Shaping an antibody Fv against ribonuclease VapC

The target was ribonuclease VapC from Planctomycetota: MAIVIDASATLSWLFGEDDPGEWIENHLQAGRLIAPSLWQLEVAHAVLKKERQRHLTRQQADSFLGLLDALPIEIVPPPLRTLQQIAVVARPHQLSAYDATYLDLVIRRQAELLTLDQNLRDAARRLGIPLIEKST

The starting Fv, numbered sequentially along its heavy (H:) and light (L:) chains, was: VH: EVKLHQSGAELVNPGASVKISCKAPGYKFTFGFIEWVKQRPGHGLEWIGEILVRFGIANYNEKFKDKATFTADTSSNTAYMQLSSLTSDDSAVYYCAKLQFQYWGQGTTVTVSS VL: DIELTQSPSSMYASLGERVTITCKASQDISKYLNWFQQKPGKSPKTLIYHASTLADGVPSRFSGSGSGQDYSLIISSLEFEDMGIYYCLQLDDIPYTFGGGTKLELK

Computed backbone of the complex, before any changes:
């Protein structure tokens, strides 16, 4: 069964500022991770934001982008005519289009969801979608 | 506050190697780059390179790529710089630094004897 | 490599005097510049990062300014404890490079 990972979980693993994300690393190594193409934009934006805020140098940001590009995550392209499908997913759960993109992929692939975003977690619980949890 | 502690002074023979340590507090050690700097009177300050400890990614100054090697031990929260094939030109004070040089170690003096 | 040229290389100044030290980069470094102070026998102490942000615990008499290739460190009113050598450091591109230093001595 595939696991959809979002930007929140990825960035927690990468930067570890509040949580070292070691439990997330186990799932990265398992080789079952997928994400929508939106994921690429979200993680790149986060790294570039740290550079613009001068928390990273240009070389350091490039090093993090290289790490993200090398992750064993399958990027799943959107289906044709995806905009109406995003709205179908978003409206019943009061999700943003961004969150709905992840949830749509989970539904289409019958996947598990790895996210730290509470809105996505709540929607997944309402739908009976398996959430990846931090193990005790 | 980040406190960086470096190993003590070294007196070494030409042609030998030396390994300098830099220890930082807790789990924050792994979430940024550790910088290494050389200081000699008359030659100013030189950046040797940096290492992102958690992922083993190093960026070297080309001038030092055959002189310095960075390693780390995450279990002890310690970064290392090994200097090889020592000559008198390697006699200097070496610093580690973190958070884009906001925090500096106390320095390690290396003296290469005749 | 990006060269940093500090001016002056040394200077004498009186207590209470306004002191300006400049750093010129060989190319635009987009404010990726730090200033630090080093006293004899001591490790460096960072004063300013990102061209103008005052580091924690640094007195407000220190300030930084500049953009592009031209940067300045300003001490608004010199105190005894400000004696030492001041360096700029660029963080725009590897290798990161340092200015030659400015030795500040009290009259």
């Amino acid at each position: 069964m595939a696991i959809v990972i979002d930007a929140s979980a990825t960035l927690s693993w990468l930067f570890g500022e509040d949580d070292p994300g070691e439990w997330i690393e186990n799932h990265l190594q398992a080789g079952r991770l997928i994400a929508p193409s939106l994921w690429q934009l979200e993680v790149a934006h986060a790294v570039l934001k740290k550079e613009r805020q001068r928390h990273l140098t240009r070389q350091q940001a490039d090093s993090f982008l290289g790490l993200l590009d090398a992750l064993p995550i399958e990027i799943v392209p959107p289906p044709l005519r995806t905009l109406q499908q995003i709205a179908v997913v978003a409206r019943p759960h009061q999700l943003s289009a961004y969150d709905a993109t992840y949830l749509d992929l989970v539904i289409r692939r019958q996947a598990e969801l790895l996210t730290l975003d509470q809105n996505l977690r709540d929607a997944a619980r309402r739908l009976g979608i398996p959430l990846i949890e931090k193990s005790t | 506050e980040v406190k960086l502690h470096q190993s003590g002074a070294e007196l070494v023979n030409p042609g030998a190697s030396v390994k300098i340590s830099c220890k930082a507090p807790g789990y924050k050690f792994t979430f940024g780059f550790i910088e290494w700097v050389k200081q000699r009177p008359g030659h100013g300050l030189e950046w040797i390179g940096e290492i992102l400890v958690r992922f083993g990614i190093a960026n070297y100054n080309e001038k030092f790529k055959d002189k310095a090697t960075f390693t780390a031990d995450t279990s002890s929260n310690t970064a290392y710089m090994q200097l090889s094939s020592l000559t008198s030109d390697d006699s200097a004070v070496y610093y580690c630094a973190k958070l884009q040089f906001q925090y500096w170690g106390q320095g390690t003096t290396v003296t290469v004897s005749s | 490599d990006i060269e940093l040229t500090q001016s002056p290389s040394s200077m004498y100044a009186s207590l209470g005097e306004r002191v300006t030290i400049t750093c010129k980069a060989s190319q635009d470094i987009s404010k990726y510049l730090n200033w630090f102070q080093q006293k004899p026998g001591k490790s460096p102490k960072t004063l300013i990062y990102h061209a103008s942000t005052l580091a924690d615990g640094v007195p407000s008499r220190f300030s930084g300014s500049g953009s592009g290739q031209d940067y300045s460190l300003i001490i608004s009113s010199l105190e005894f404890e400000d004696m030492g050598i001041y360096y700029c450091l660029q963080l725009d591109d590897i290798p990161y490079t340092f200015g030659g230093g400015t030795k500040l001595e009290l009259k």

All structures and binding effects described here were predicted by computation, and none was measured in an experiment.

Step 1 combined H:E35Y, H:L52Y, H:N59L and L:K31E, and gave a poorer predicted binder than the starting design, our baseline. On the target, whose residues carry no prefix, H:Y35 kept the glutamate's hydrogen bond to Q60, and H:L59 still lay against Q59. H:Y52 retained contact with F64 and added a hydrogen bond to the L14 backbone, while L:E31 formed a salt bridge with R54. Elsewhere, Q59 gained hydrogen bonds, but H:I57 lost its hydrophobic contact with L67. The larger tyrosines may have crowded the site, though the contacts alone did not explain the decline.

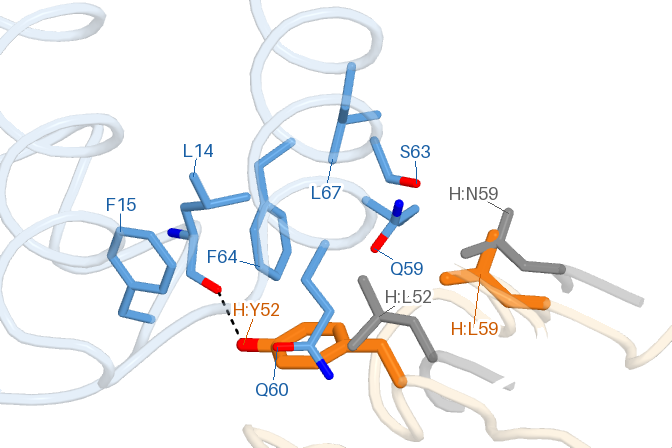
H:L52Y and H:N59L near target L14, Q59, F64 and L67, with old side chains in gray, new ones in orange and target residues in blue. In every panel, a dashed line is a polar contact in that particular model; only those that persist from model to model count as bonds in the text.

Step 2 tried H:E50R, L:L91V, L:D92E and L:Y96F, and the modelled interface deteriorated sharply. The variant could not be placed reliably on the target. In the baseline, H:E50 in CDR-H2 hydrogen-bonded to Q60 and L:Y96 in CDR-L3 to T57, while L:L91 and L:D92 were marginal. Reversing a charge and removing a hydroxyl could each have broken a bond, but neither effect was isolated.

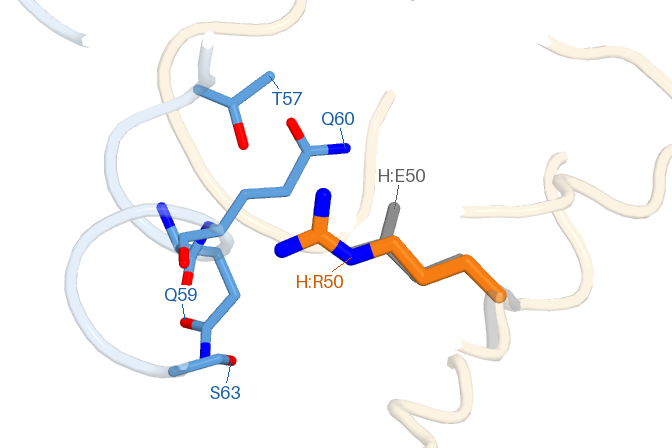
H:E50R near target T57, Q59, Q60 and S63, with the variant laid onto the earlier pose.

In step 3, H:F33T, H:R54F, L:D92Q and L:Y96S were predicted to destabilize the complex severely, again leaving its geometry uncertain. H:F33 had covered Q60 and F64. The binder's H:R54, in CDR-H2, had formed a salt bridge with E25 and hydrogen bonds to the backbone of W13 and P20, none of which a phenylalanine side chain can supply. With the L:Y96 ring also gone, several losses may have added up.

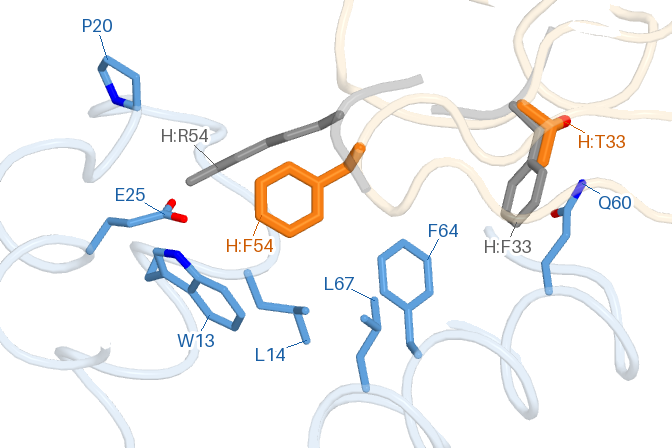
H:R54F and H:F33T near target W13, E25, Q60 and F64, with the variant laid onto the earlier pose.

Step 4 introduced L:K31Y, L:H50W, L:I94H and L:Y96Q, and predicted binding stayed about the same. L:Y31 and L:W50 both rested against target R54, although the histidine's hydrogen bond to that backbone disappeared. L:H94 remained beside Q59, which gained a bond from L:D93 and lost contact with H:N59. L:Q96 only grazed T57. Gains and losses may have cancelled, and the tyrosine at L:96 appeared dispensable in this combination.

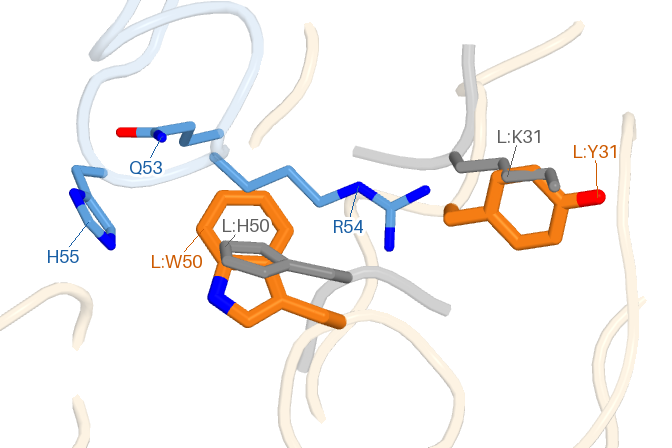
L:H50W and L:K31Y beside target Q53, R54 and H55.

Step 5 brought H:F31Y, H:F55W, L:Y32S and L:Y96A, yielding neither a better nor a poorer predicted binder. The Fv, however, sat differently. H:Y31 met G21 and E22 instead of F15, G16 and P20. H:W55 traded W13 for F64, kept L14 and L67, and hydrogen-bonded to the L14 backbone. The small L:S32 and L:A96 gave up the tyrosines' contacts with E51, R54 and T57. Because the pose had shifted, this said little about any single position, and the starting design remained the baseline.

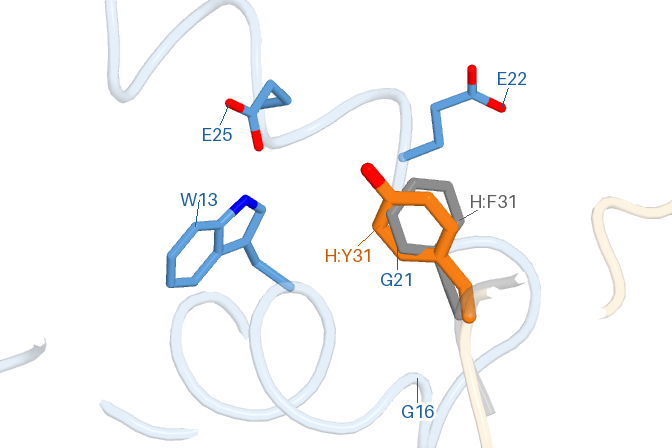
H:F31Y near target G16, G21 and E22, with the old binder laid onto the new pose.

Step 6 made one substitution in CDR-L1, L:Y32W, and the design was predicted to bind more tightly. The tyrosine had hydrogen-bonded to the E51 backbone and leaned on R54. Tryptophan gave up that bond but spread across R54, L56 and T57. Its broader ring probably covered this target loop well enough to outweigh the lost polar contact. L:Y32W was carried forward in the new baseline.

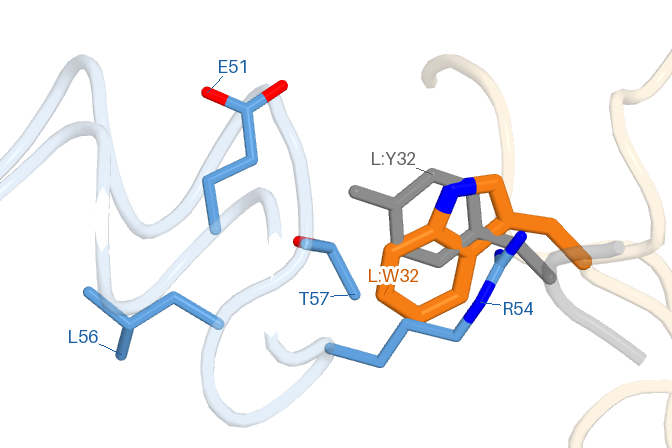
L:Y32W among target E51, R54, L56 and T57.

Step 7 added H:F31M, H:R54Y, H:N59G and L:L91Y, producing a much poorer predicted binder. No dependable pose emerged. In the new baseline, H:R54 bonded to the W13 and L14 backbones and paired with E25, while H:N59 hydrogen-bonded to Q59 and S63. Tyrosine lacks the arginine's charge, and glycine has no side chain to offer. Those losses were plausible causes, as was added bulk at L:91 near T57, while H:M31 replaced a ring that had touched G16 and P20.

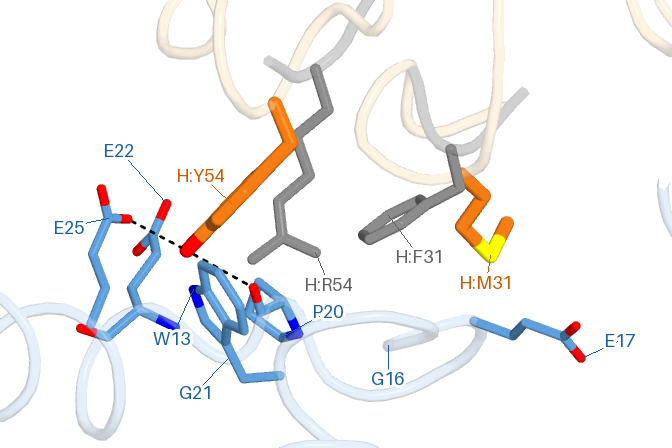
H:R54Y and H:F31M near target W13, G16, P20 and E25.

Step 8 tested H:F31Y alone, with essentially no change in predicted binding. This CDR-H1 ring kept its contacts with G16 and P20 and also reached F15, while the salt bridge between L:D92 and R58 disappeared elsewhere. The added hydroxyl found no hydrogen-bond partner on the target, and the substitution was not kept.

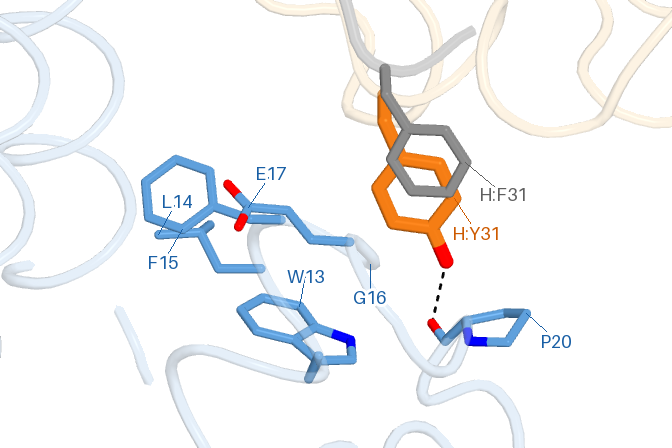
H:F31Y beside target F15, G16 and P20.

With H:R54T, H:N59D, L:D93S and L:Y96F in step 9, the Fv was predicted to bind far more weakly. Its placement was too uncertain to assign new contacts. Threonine is short and uncharged, so it could hardly replace the arginine's links to W13, L14 and E25. Aspartate at H:59 removed a hydrogen-bond donor beside Q59 and S63, L:F96 lacked the hydroxyl for T57, and L:D93 had only skimmed R58. Like steps 3 and 7, this suggested that H:R54 mattered, although other substitutions accompanied it each time.

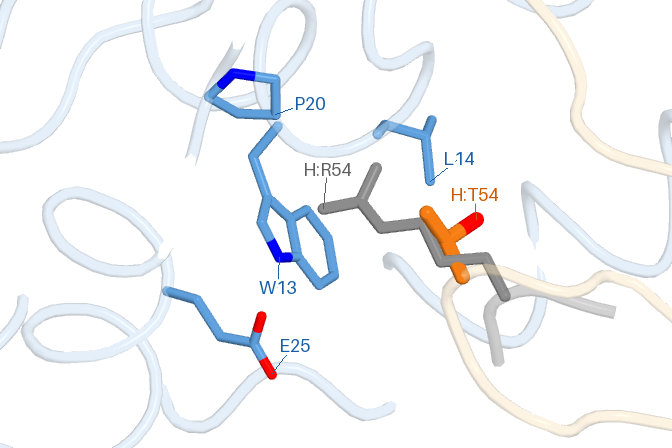
H:R54T near target W13, L14, P20 and E25.

Step 10 tried H:F31P, and the modelled interface was about as good as before. Proline made no lasting contact with the target, where phenylalanine had lain against G16 and P20. That contact therefore seemed to contribute little, and the baseline stood.

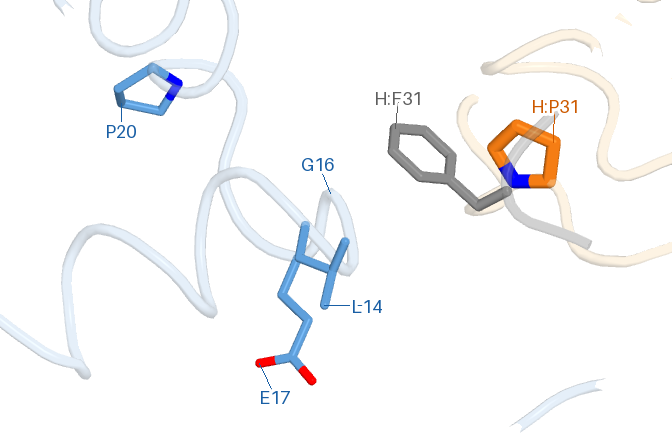
H:F31P near target G16, E17 and P20.

In step 11, L:S30D left the predicted stability of the complex much as it was. The backbone at this CDR-L1 position kept its hydrogen bond to target R54, and the aspartate added a salt bridge. The charges matched, but such a pair may gain little when it competes with water. The baseline kept its serine.

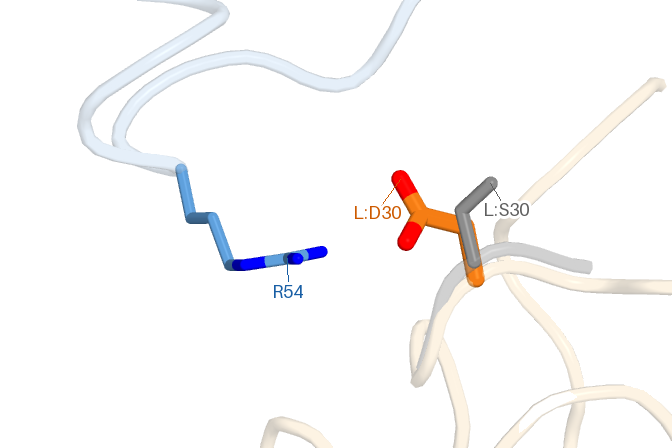
L:S30D beside target R54.

Step 12 was H:T30N, in CDR-H1, which made no appreciable difference to predicted binding. Threonine had no steady partner on the target, and asparagine merely brushed P20. The position apparently lay at the rim of the site, and the baseline was unchanged.

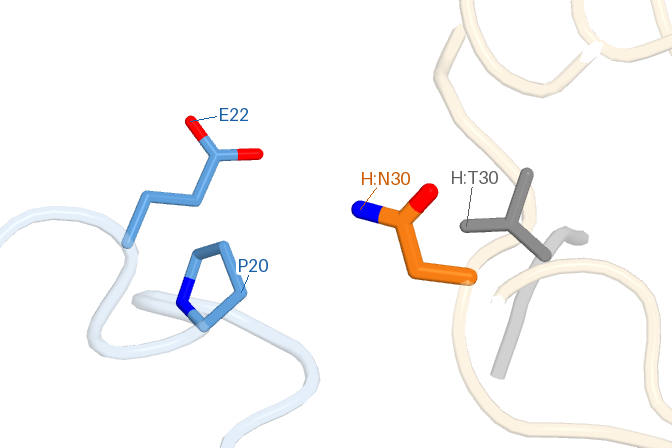
H:T30N near target P20 and E22.

Step 13 made the substitution H:F55A, which was predicted to destabilize the complex greatly. This CDR-H2 phenylalanine had spanned W13, L14 and L67, a hydrophobic patch on the target's helices. Alanine reached only L67, and the L:D92 salt bridge to R58 was also lost. That bridge had vanished in step 8 without a net penalty, so the uncovered patch was the likelier cause. Being a single substitution, this gave direct evidence that the ring mattered in the model.

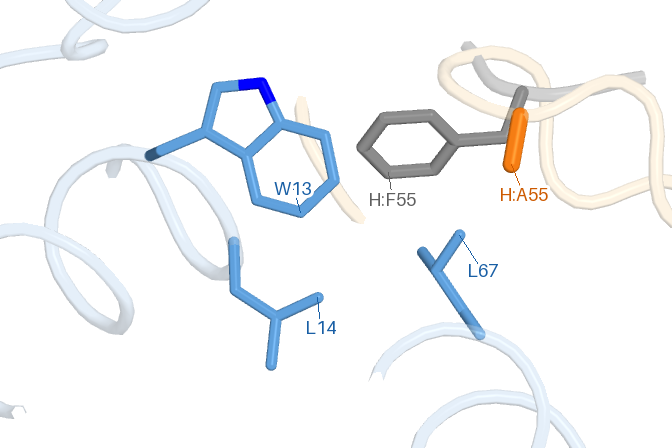
H:F55A facing target W13, L14 and L67.

Step 14 tried H:F31W, and predicted affinity held about level. Tryptophan kept G16, left P20 and reached L14 and F15. Since tyrosine, proline and tryptophan had each performed much like phenylalanine, this position seemed largely indifferent to side-chain size. The baseline again stayed in place.

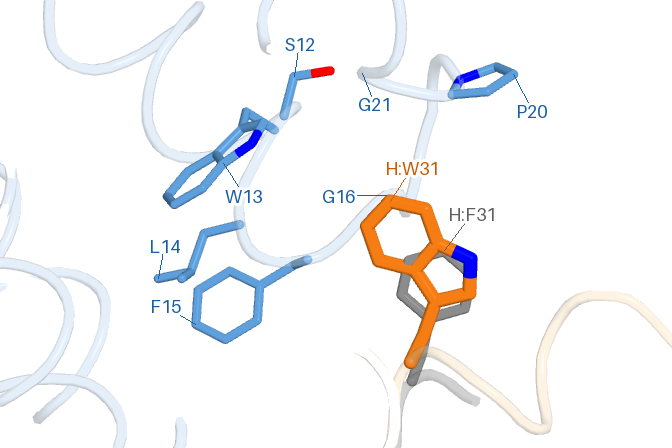
H:F31W near target L14, F15, G16 and P20.

Step 15 combined H:T30N, H:F31I, L:S30D and L:I94Q, and the modelled interface improved. H:N30 made no persistent contact, H:I31 touched only G16, and L:D30 again formed its salt bridge with R54. In CDR-L3, L:Q94 lay against Q59 as the isoleucine had, and now also hydrogen-bonded to it through its own backbone. L:D93 gained a bond to Q59 too, while H:N59 let go of that residue and H:Q100 lost its contact with T57. H:T30N and L:S30D had each been neutral alone, and the other two were never tested singly. The rearrangement around Q59 may have helped, but no one substitution could take the credit, and all four were carried forward.

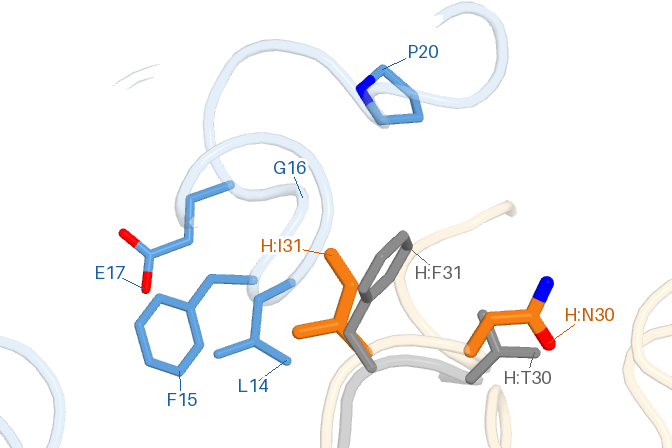
H:F31I and H:T30N near target F15, G16 and P20.

That made the step 15 design the best overall. Carrying H:T30N, H:F31I, L:S30D, L:Y32W and L:I94Q, it had a confidently modelled interface and was predicted to bind far more tightly than the starting Fv.

Its sequence was: VH: EVKLHQSGAELVNPGASVKISCKAPGYKFNIGFIEWVKQRPGHGLEWIGEILVRFGIANYNEKFKDKATFTADTSSNTAYMQLSSLTSDDSAVYYCAKLQFQYWGQGTTVTVSS VL: DIELTQSPSSMYASLGERVTITCKASQDIDKWLNWFQQKPGKSPKTLIYHASTLADGVPSRFSGSGSGQDYSLIISSLEFEDMGIYYCLQLDDQPYTFGGGTKLELK

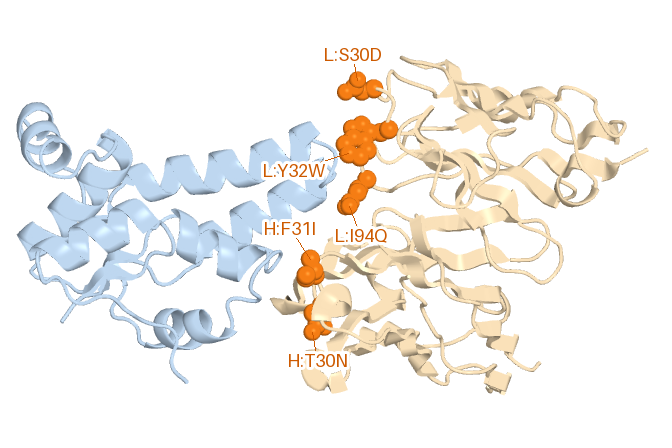
The whole final complex, with the target in pale blue, the binder in pale orange and side chains that differ from the start as orange spheres.

So what did this target want? The predictions most clearly favored large aromatic side chains in two places: phenylalanine at H:55, over W13, L14 and L67, and tryptophan at L:32, against R54 and T57. Hydrophobic H:L52 and H:I57 extended the first patch across F64 and L67, and H:F33 covered Q60 and S63.

Less directly, they favored keeping the polar contacts around those rings. Arginine at H:54 bonded to the W13 backbone, H:E35 and H:E50 to Q60, H:N59 to S63, L:Y96 to T57, and H:Q100 to the backbone of R54 and H55. Aspartates at L:30 and L:93 complemented target R54 and R58, and L:Q94 met Q59, while H:30 and H:31 tolerated varied side chains.

The predictions argued most firmly against shrinking H:F55. Replacing H:R54, reversing the charge at H:50 and removing the L:Y96 hydroxyl with phenylalanine also looked risky, though each was seen only in combination. An extra salt bridge or hydrogen bond did not by itself ensure a better predicted binder.